Reshaping a minibinder against nitrogen regulation protein NR(II)

The target is nitrogen regulation protein NR(II) from Enterobacterales, or possibly one domain of it: MATGTQPDAGQILNSLINSILLVDDELAVHYANPAAQQLLAQSARKLFGTPLPELLSYFSLNIGLMRESLEAGQGFTDNEVTLVIDGRSHILSLTAQRLPDNFILLEMARWITSAA

The starting design is a 65-residue minibinder: SERDRYFVAYVAKYAAALARARAEGFSPEALERFRELIRGELARAFESVRRGNPPPDLEFELPPQ

Predicted structure:
């Protein structure tokens, strides 16, 4: 709000490593960095080859809308994706970007604004 | 496959570069610009490997903020 802004715990959390995933058109996982493995509560071995929605008890991502944007040659962003893992709810910002060979690069960041 | 291994290694380097830029305090706008730049480099590396060329050595340097 004011000049000088509030570089508080929220900004510190914003410097954390994002969850990075490489998936194919079926959302099957080909790579997950350590942050993604921690978020998904699964080792890379159990993640590999598994469609991402099958790893979650809930996932609010509109996959159809994402695919439409990527097919149009655009990136995709949803700043309020909810997912549930082990009974715990997470609200995340998600971006998706198409790579050659029908790969999709997913990045998820924790939503740190206004959380008190 | 061997091709998939190169793809995975490239994405791992991409993820590490973004983590480093975030740790260095890049603003959201600076981080977005850096992501777009290295995404382009990443995409070219994917295409080169897809075409059967020798895998390029891919390194991402952080720009000045």
């Amino acid at each position: 709000m004011a000049t000088g802004t509030q570089p508080d715990a929220g900004q510190i959390l914003n410097s954390l490593i994002n969850s990075i995933l490489l998936v194919d058109d079926e959302l099957a996982v080909h790579y997950a960095n350590p942050a993604a493995q921690q978020l998904l509560a699964q080792s890379a071995r159990k993640l590999f080859g598994t469609p991402l929605p099958e790893l979650l008890s809930y996932f609010s991502l509109n996959i159809g809308l994402m695919r439409e944007s990527l097919e149009a040659g655009q990136g995709f962003t949803d700043n309020e994706v909810t997912l549930v893992i082990d009974g715990r709810s997470h609200i995340l910002s998600l971006t998706a970007q198409r790579l050659p060979d029908n790969f999709i690069l997913l990045e998820m960041a924790r939503w740190i604004t206004s959380a008190a | 496959s061997e091709r998939d291994r190169y793809f995975v290694a490239y994405v791992a380097k991409y993820a590490a570069a973004l983590a480093r830029a975030r740790a260095e305090g890049f603003s959201p706008e600076a981080l977005e610009r850096f992501r777009e730049l290295i995404r382009g480099e990443l995409a070219r590396a994917f295409e080169s490997v897809r075409r059967g060329n020798p895998p390029p050595d891919l390194e991402f340097e952080l720009p000045p903020q």

Two binder helices lie across a site built largely from the target's strands. There the target offers hydrophobic side chains, including Ile20, Leu22, Tyr31, Leu99, Phe103 and Leu105, along with His30 and the acidic Asp101 and Glu107.

Every structure and outcome here is a computed prediction, and nothing has been measured. Each step swaps one binder residue in the parent, the best design so far.

We begin with V11I, in the first helix, where valine rests against the target's Leu22 and Tyr31. The swap is expected to reduce affinity sharply, and valine stays. The variant cannot be placed reliably on the target, so its contacts are unknown, but there may be no room for even one extra carbon.

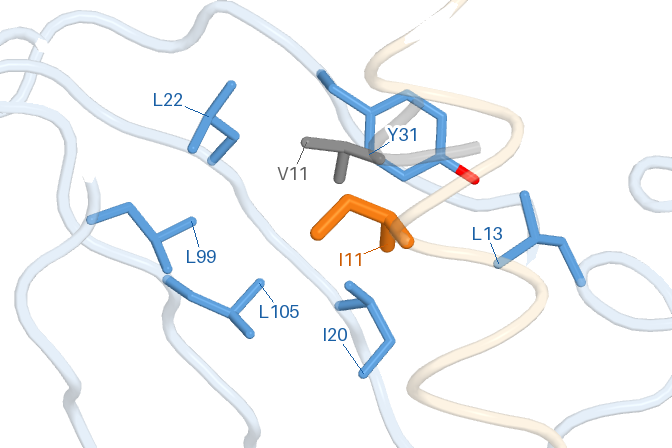
V11I near target Leu22 and Tyr31, with the old side chain in gray, the new one in orange and target residues in blue. Dashes in these pictures mark polar contacts in a single prediction; the discussion ignores those that don't recur across predictions.

V8S changes another valine that touches the target's Tyr31. The modelled interaction gets much weaker, with no dependable binding geometry, and the swap is dropped. Small, polar serine probably cannot cover the aromatic ring as valine does.

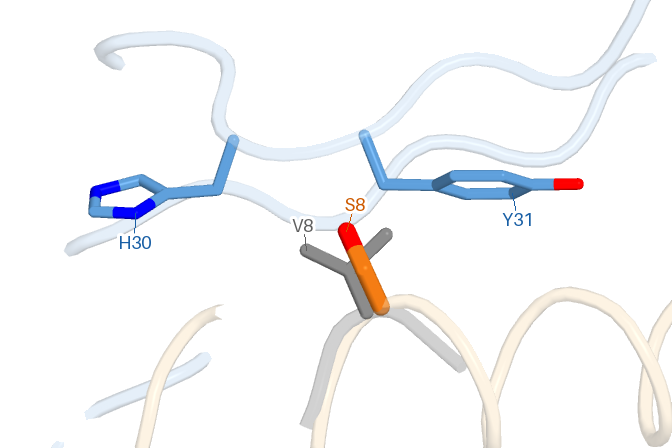
V8S, overlaid on the parent's pose, beside target His30 and Tyr31.

D4L replaces an aspartate that only grazes the target's His30 and Phe103. This is predicted to stabilize the complex greatly, and the variant becomes the parent. Leu4 settles against both rings, although the binder's Arg35 loses a hydrogen bond to target Thr95. Leucine likely adds hydrophobic contact where a charged group would be costly to bury.

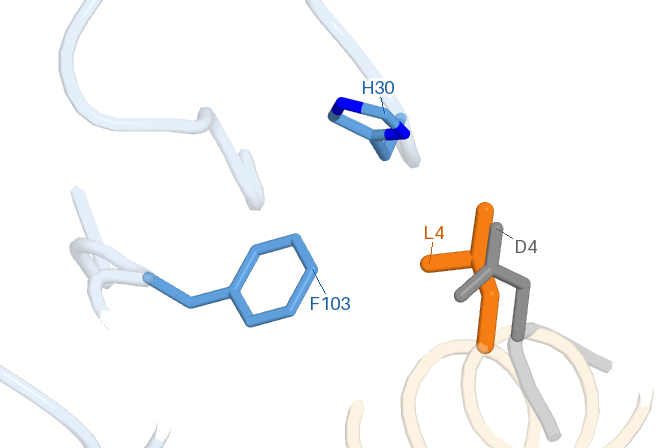
D4L beside the target's His30 and Phe103.

Next comes L18I, at a leucine in only marginal contact with the target's Ile20 and Glu107. The modelled interface deteriorates badly, leaving no trustworthy placement, so Leu18 remains. Such light contacts do not explain the result, though isoleucine branches close to the backbone and generally suits a helix less well.

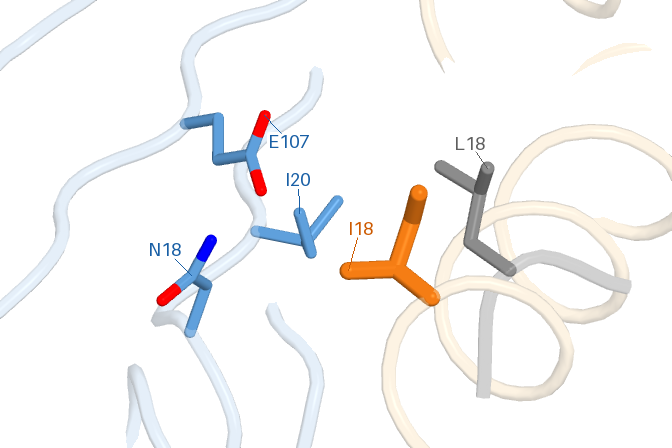
L18I with target Asn18, Ile20 and Glu107.

In the second helix, R35E reverses the charge of an arginine that forms a salt bridge with the target's Glu107. The swap is predicted to be strongly deleterious and is discarded. No credible complex emerges, plausibly because an attraction has become a repulsion between two acids.

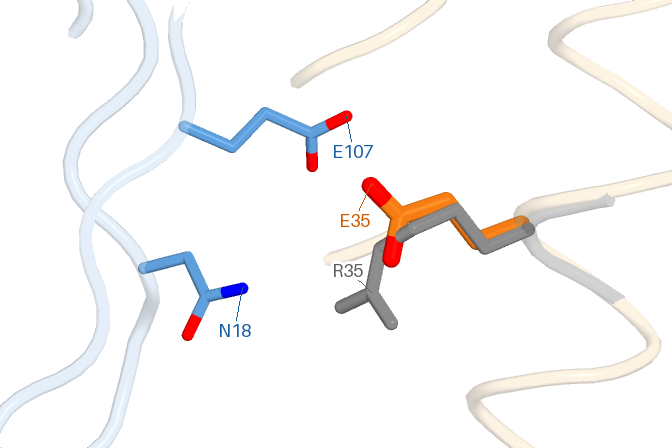
R35E, overlaid on the parent's pose, near target Asn18 and Glu107.

F46N exchanges a phenylalanine nestled among the target's Leu22, Leu99, Pro100 and Phe103. Predicted affinity falls steeply and the binder's position becomes uncertain, so Phe46 is kept. Asparagine is presumably too small and polar to fill this hydrophobic patch.

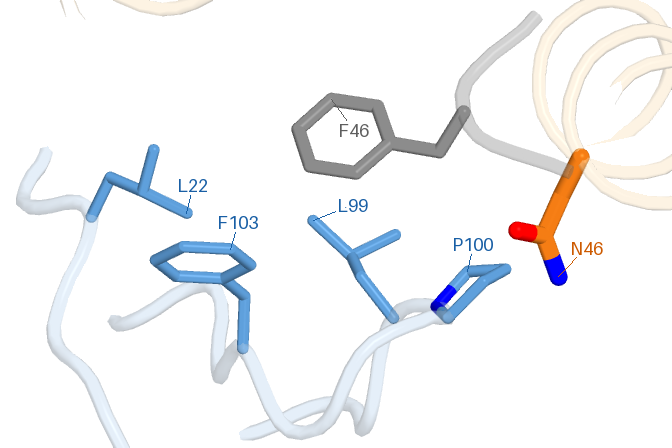
F46N, overlaid on the parent's pose, among target Leu22, Leu99, Pro100 and Phe103.

Back in the first helix, A12L enlarges an alanine that lies against the target's Tyr31. This is predicted to destabilize the complex severely, and the parent stands. There is no reliable structure to inspect, but the helix may pass too close to the ring to accommodate leucine.

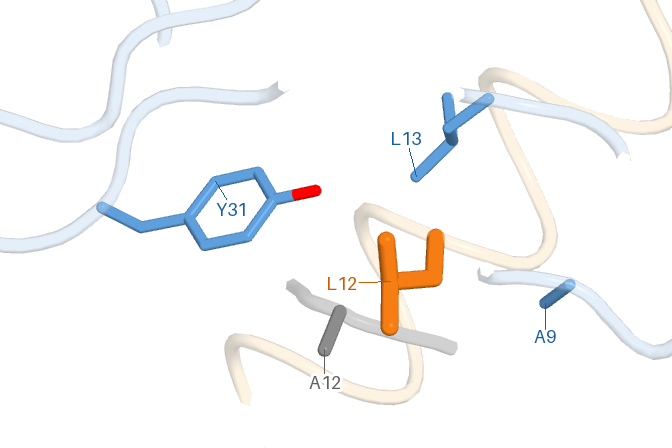
A12L with target Ala9, Leu13 and Tyr31.

R3Y alters an arginine near the binder's N-terminus that makes a salt bridge with the target's Asp101. The modelled interaction becomes far weaker, without a settled arrangement, and Arg3 stays. Tyrosine can donate a hydrogen bond, but it lacks the positive charge that probably matters here.

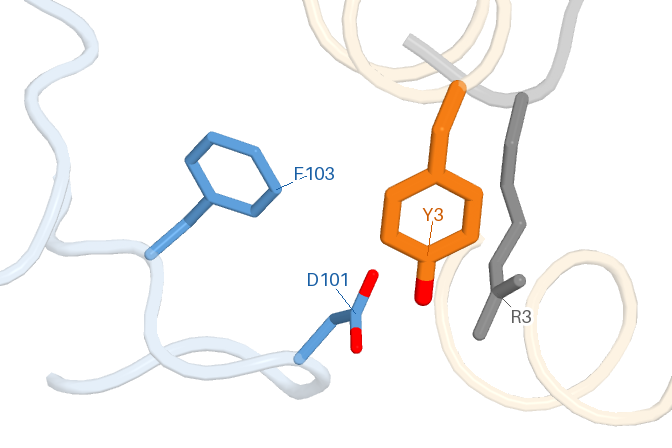
R3Y, overlaid on the parent's pose, near target Asp101 and Phe103.

One turn along, F7R replaces a phenylalanine touching the target's Asp101 and Phe103. The swap is expected to reduce affinity greatly and is set aside. Although arginine could in principle pair with the aspartate, no convincing bound state appears. The ring's contact with target Phe103 may be worth more than another charge.

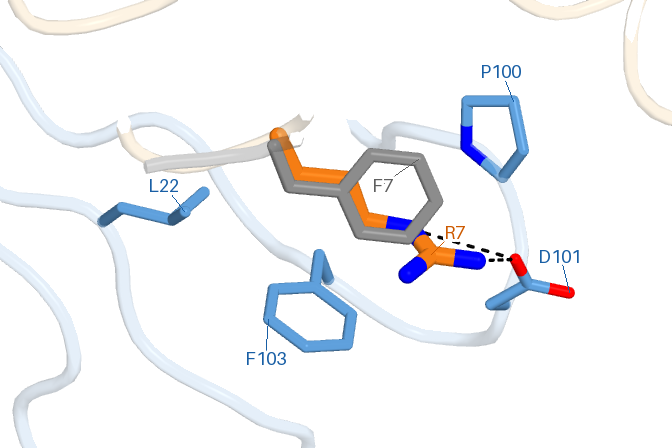
F7R near the target's Pro100, Asp101 and Phe103.

R35F puts an aromatic ring in place of the arginine paired with the target's Glu107. The modelled interface deteriorates sharply, its geometry is unresolved, and arginine is retained. Since a neutral replacement suffers as well as an acidic one, losing the salt bridge seems damaging even without repulsion.

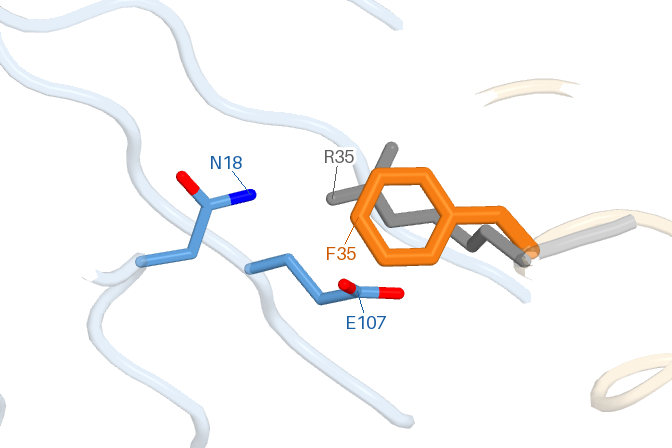
R35F, overlaid on the parent's pose, with target Asn18 and Glu107.

With A12Y, the alanine next to the target's Tyr31 becomes a tyrosine itself. The change is predicted to be highly deleterious and is not kept. The binder finds no clear seat on the target, and together with the leucine result, this suggests a tight size limit at position 12.

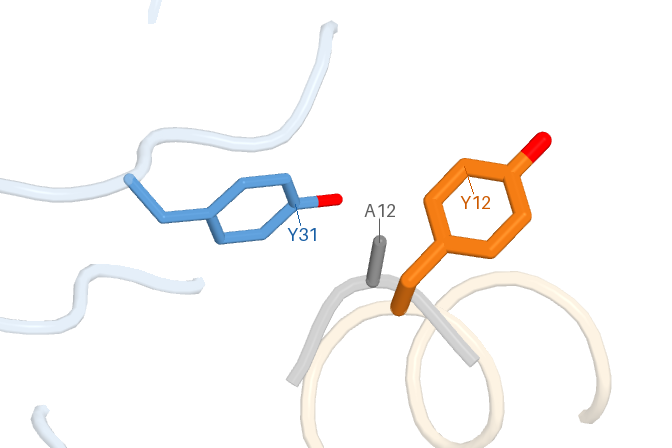
A12Y beside the target's Tyr31.

R39Y swaps a second-helix arginine that leans on the target's Gln97. It is predicted to destabilize the complex markedly, so Arg39 remains. The variant has no reliable placement, and the old contact does little to explain why. A rigid ring may simply not fit where a flexible chain does.

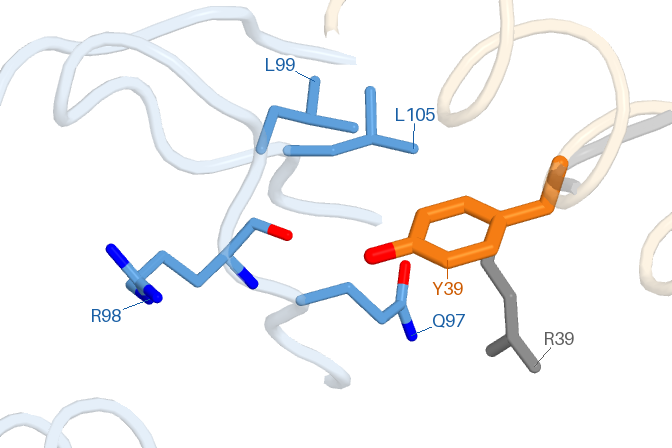
R39Y, overlaid on the parent's pose, near target Gln97, Leu99 and Leu105.

L4Y revisits the leucine lying against the target's His30 and Phe103. The modelled interaction gets much weaker, and Leu4 carries on. Tyrosine still touches both rings and adds a hydrogen bond to His30, but the binder's Phe46 loses contact with target Leu22. The larger side chain may nudge the binder out of position, at a cost the new bond cannot repay.

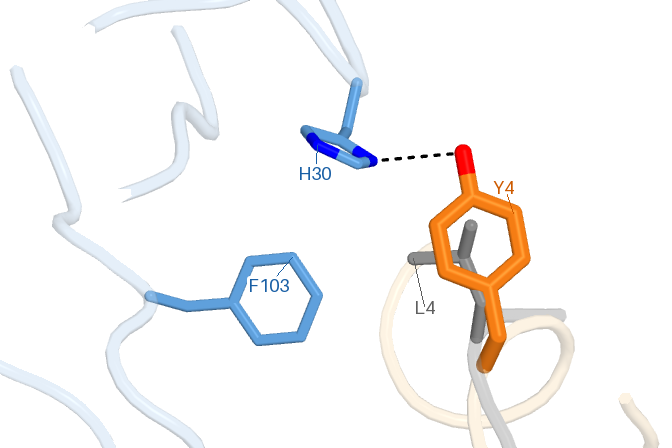
L4Y with the target's His30 and Phe103.

Y14L replaces a tyrosine that contacts the target's Ile20, Leu105 and Glu107 and hydrogen bonds to that glutamate. A large drop in affinity is expected, so tyrosine stays. The bound arrangement is uncertain, but leucine has neither the reach nor the hydroxyl, and either loss could matter.

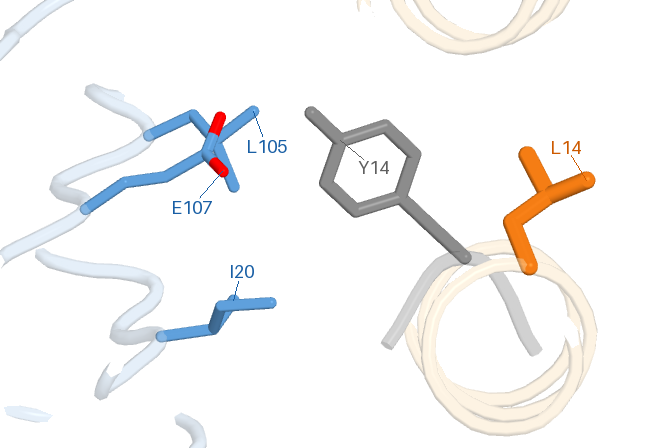
Y14L, overlaid on the parent's pose, with target Ile20, Leu105 and Glu107.

V8I adds a carbon to a valine that, in the current parent, touches the target's His30 and Tyr31. The swap is predicted to be deleterious, though less so than serine, and is dropped. Isoleucine keeps both contacts. Elsewhere, binder Arg35 gains packing against target Glu107, while binder Ala15 parts from target Tyr31, suggesting that the added bulk shifts the helix.

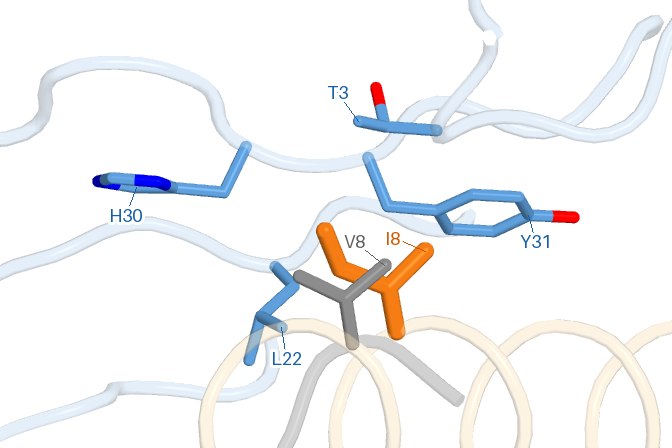
V8I near target Leu22, His30 and Tyr31.

V8F places a ring at the same spot, where valine meets the target's His30 and Tyr31. The modelled interface deteriorates severely, with no well-defined complex, and valine stays. Taken with serine and isoleucine, this points to a space that suits a compact hydrophobic group.

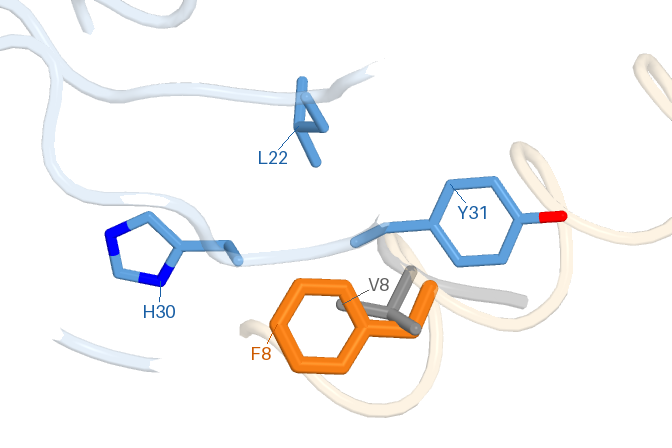
V8F, overlaid on the parent's pose, near target Leu22, His30 and Tyr31.

F7Y adds a hydroxyl to the phenylalanine resting against the target's Asp101 and Phe103. This is expected to enhance affinity, and the variant becomes the parent. Tyr7 preserves both contacts and forms a hydrogen bond to Asp101. Its likely advantage over arginine is that it engages the acid without giving up the ring.

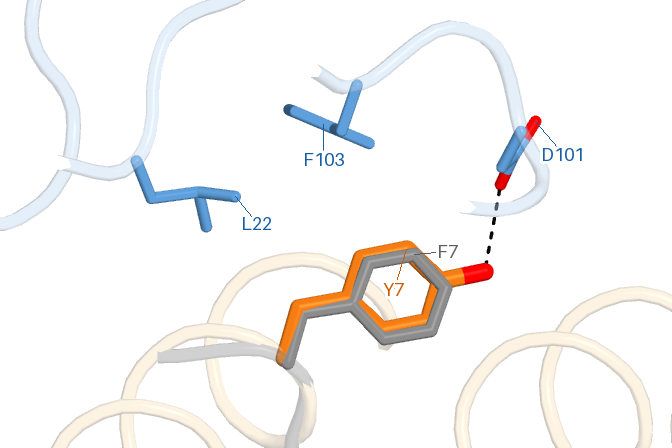
F7Y with the target's Leu22, Asp101 and Phe103.

The best design overall carries D4L and F7Y. Its interface is modelled with confidence, and its predicted interaction is much stronger than that of the starting design.

Its sequence is: SERLRYYVAYVAKYAAALARARAEGFSPEALERFRELIRGELARAFESVRRGNPPPDLEFELPPQ

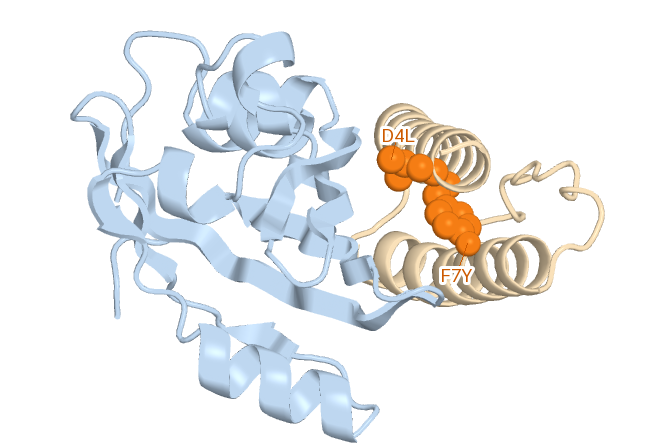
The final complex, with the target in pale blue, the binder in pale orange and the changed side chains, Leu4 and Tyr7, as orange spheres.

For this target, the predictions favor closely fitted hydrophobic contacts. The binder's Phe46 supplies a large ring for the target's Leu22, Leu99, Pro100 and Phe103, and leucine at binder position 4 suits target His30 and Phe103 better than aspartate or tyrosine. Around the target's Tyr31, compact nonpolar side chains are preferred: valine at binder positions 8 and 11, and alanine at 12.

They also favor giving each of the site's acids an arginine and a tyrosine. Binder Arg3 and Tyr7 engage target Asp101, while binder Arg35 and Tyr14 engage target Glu107, with the arginines forming salt bridges and the tyrosines combining packing with a hydrogen bond. The binder's Leu18 and Arg39 are preferred over the replacements tried. Its Arg22 hydrogen bonds to the target's backbone at Leu13 and Leu16, though no swap tests its importance.

The changes to avoid, by these predictions, are extra bulk against the target's Tyr31, small polar residues at binder positions 8 and 46, and removal of the interface's aromatic rings or salt bridges. A new hydrogen bond appears worthwhile only when the packing around it survives.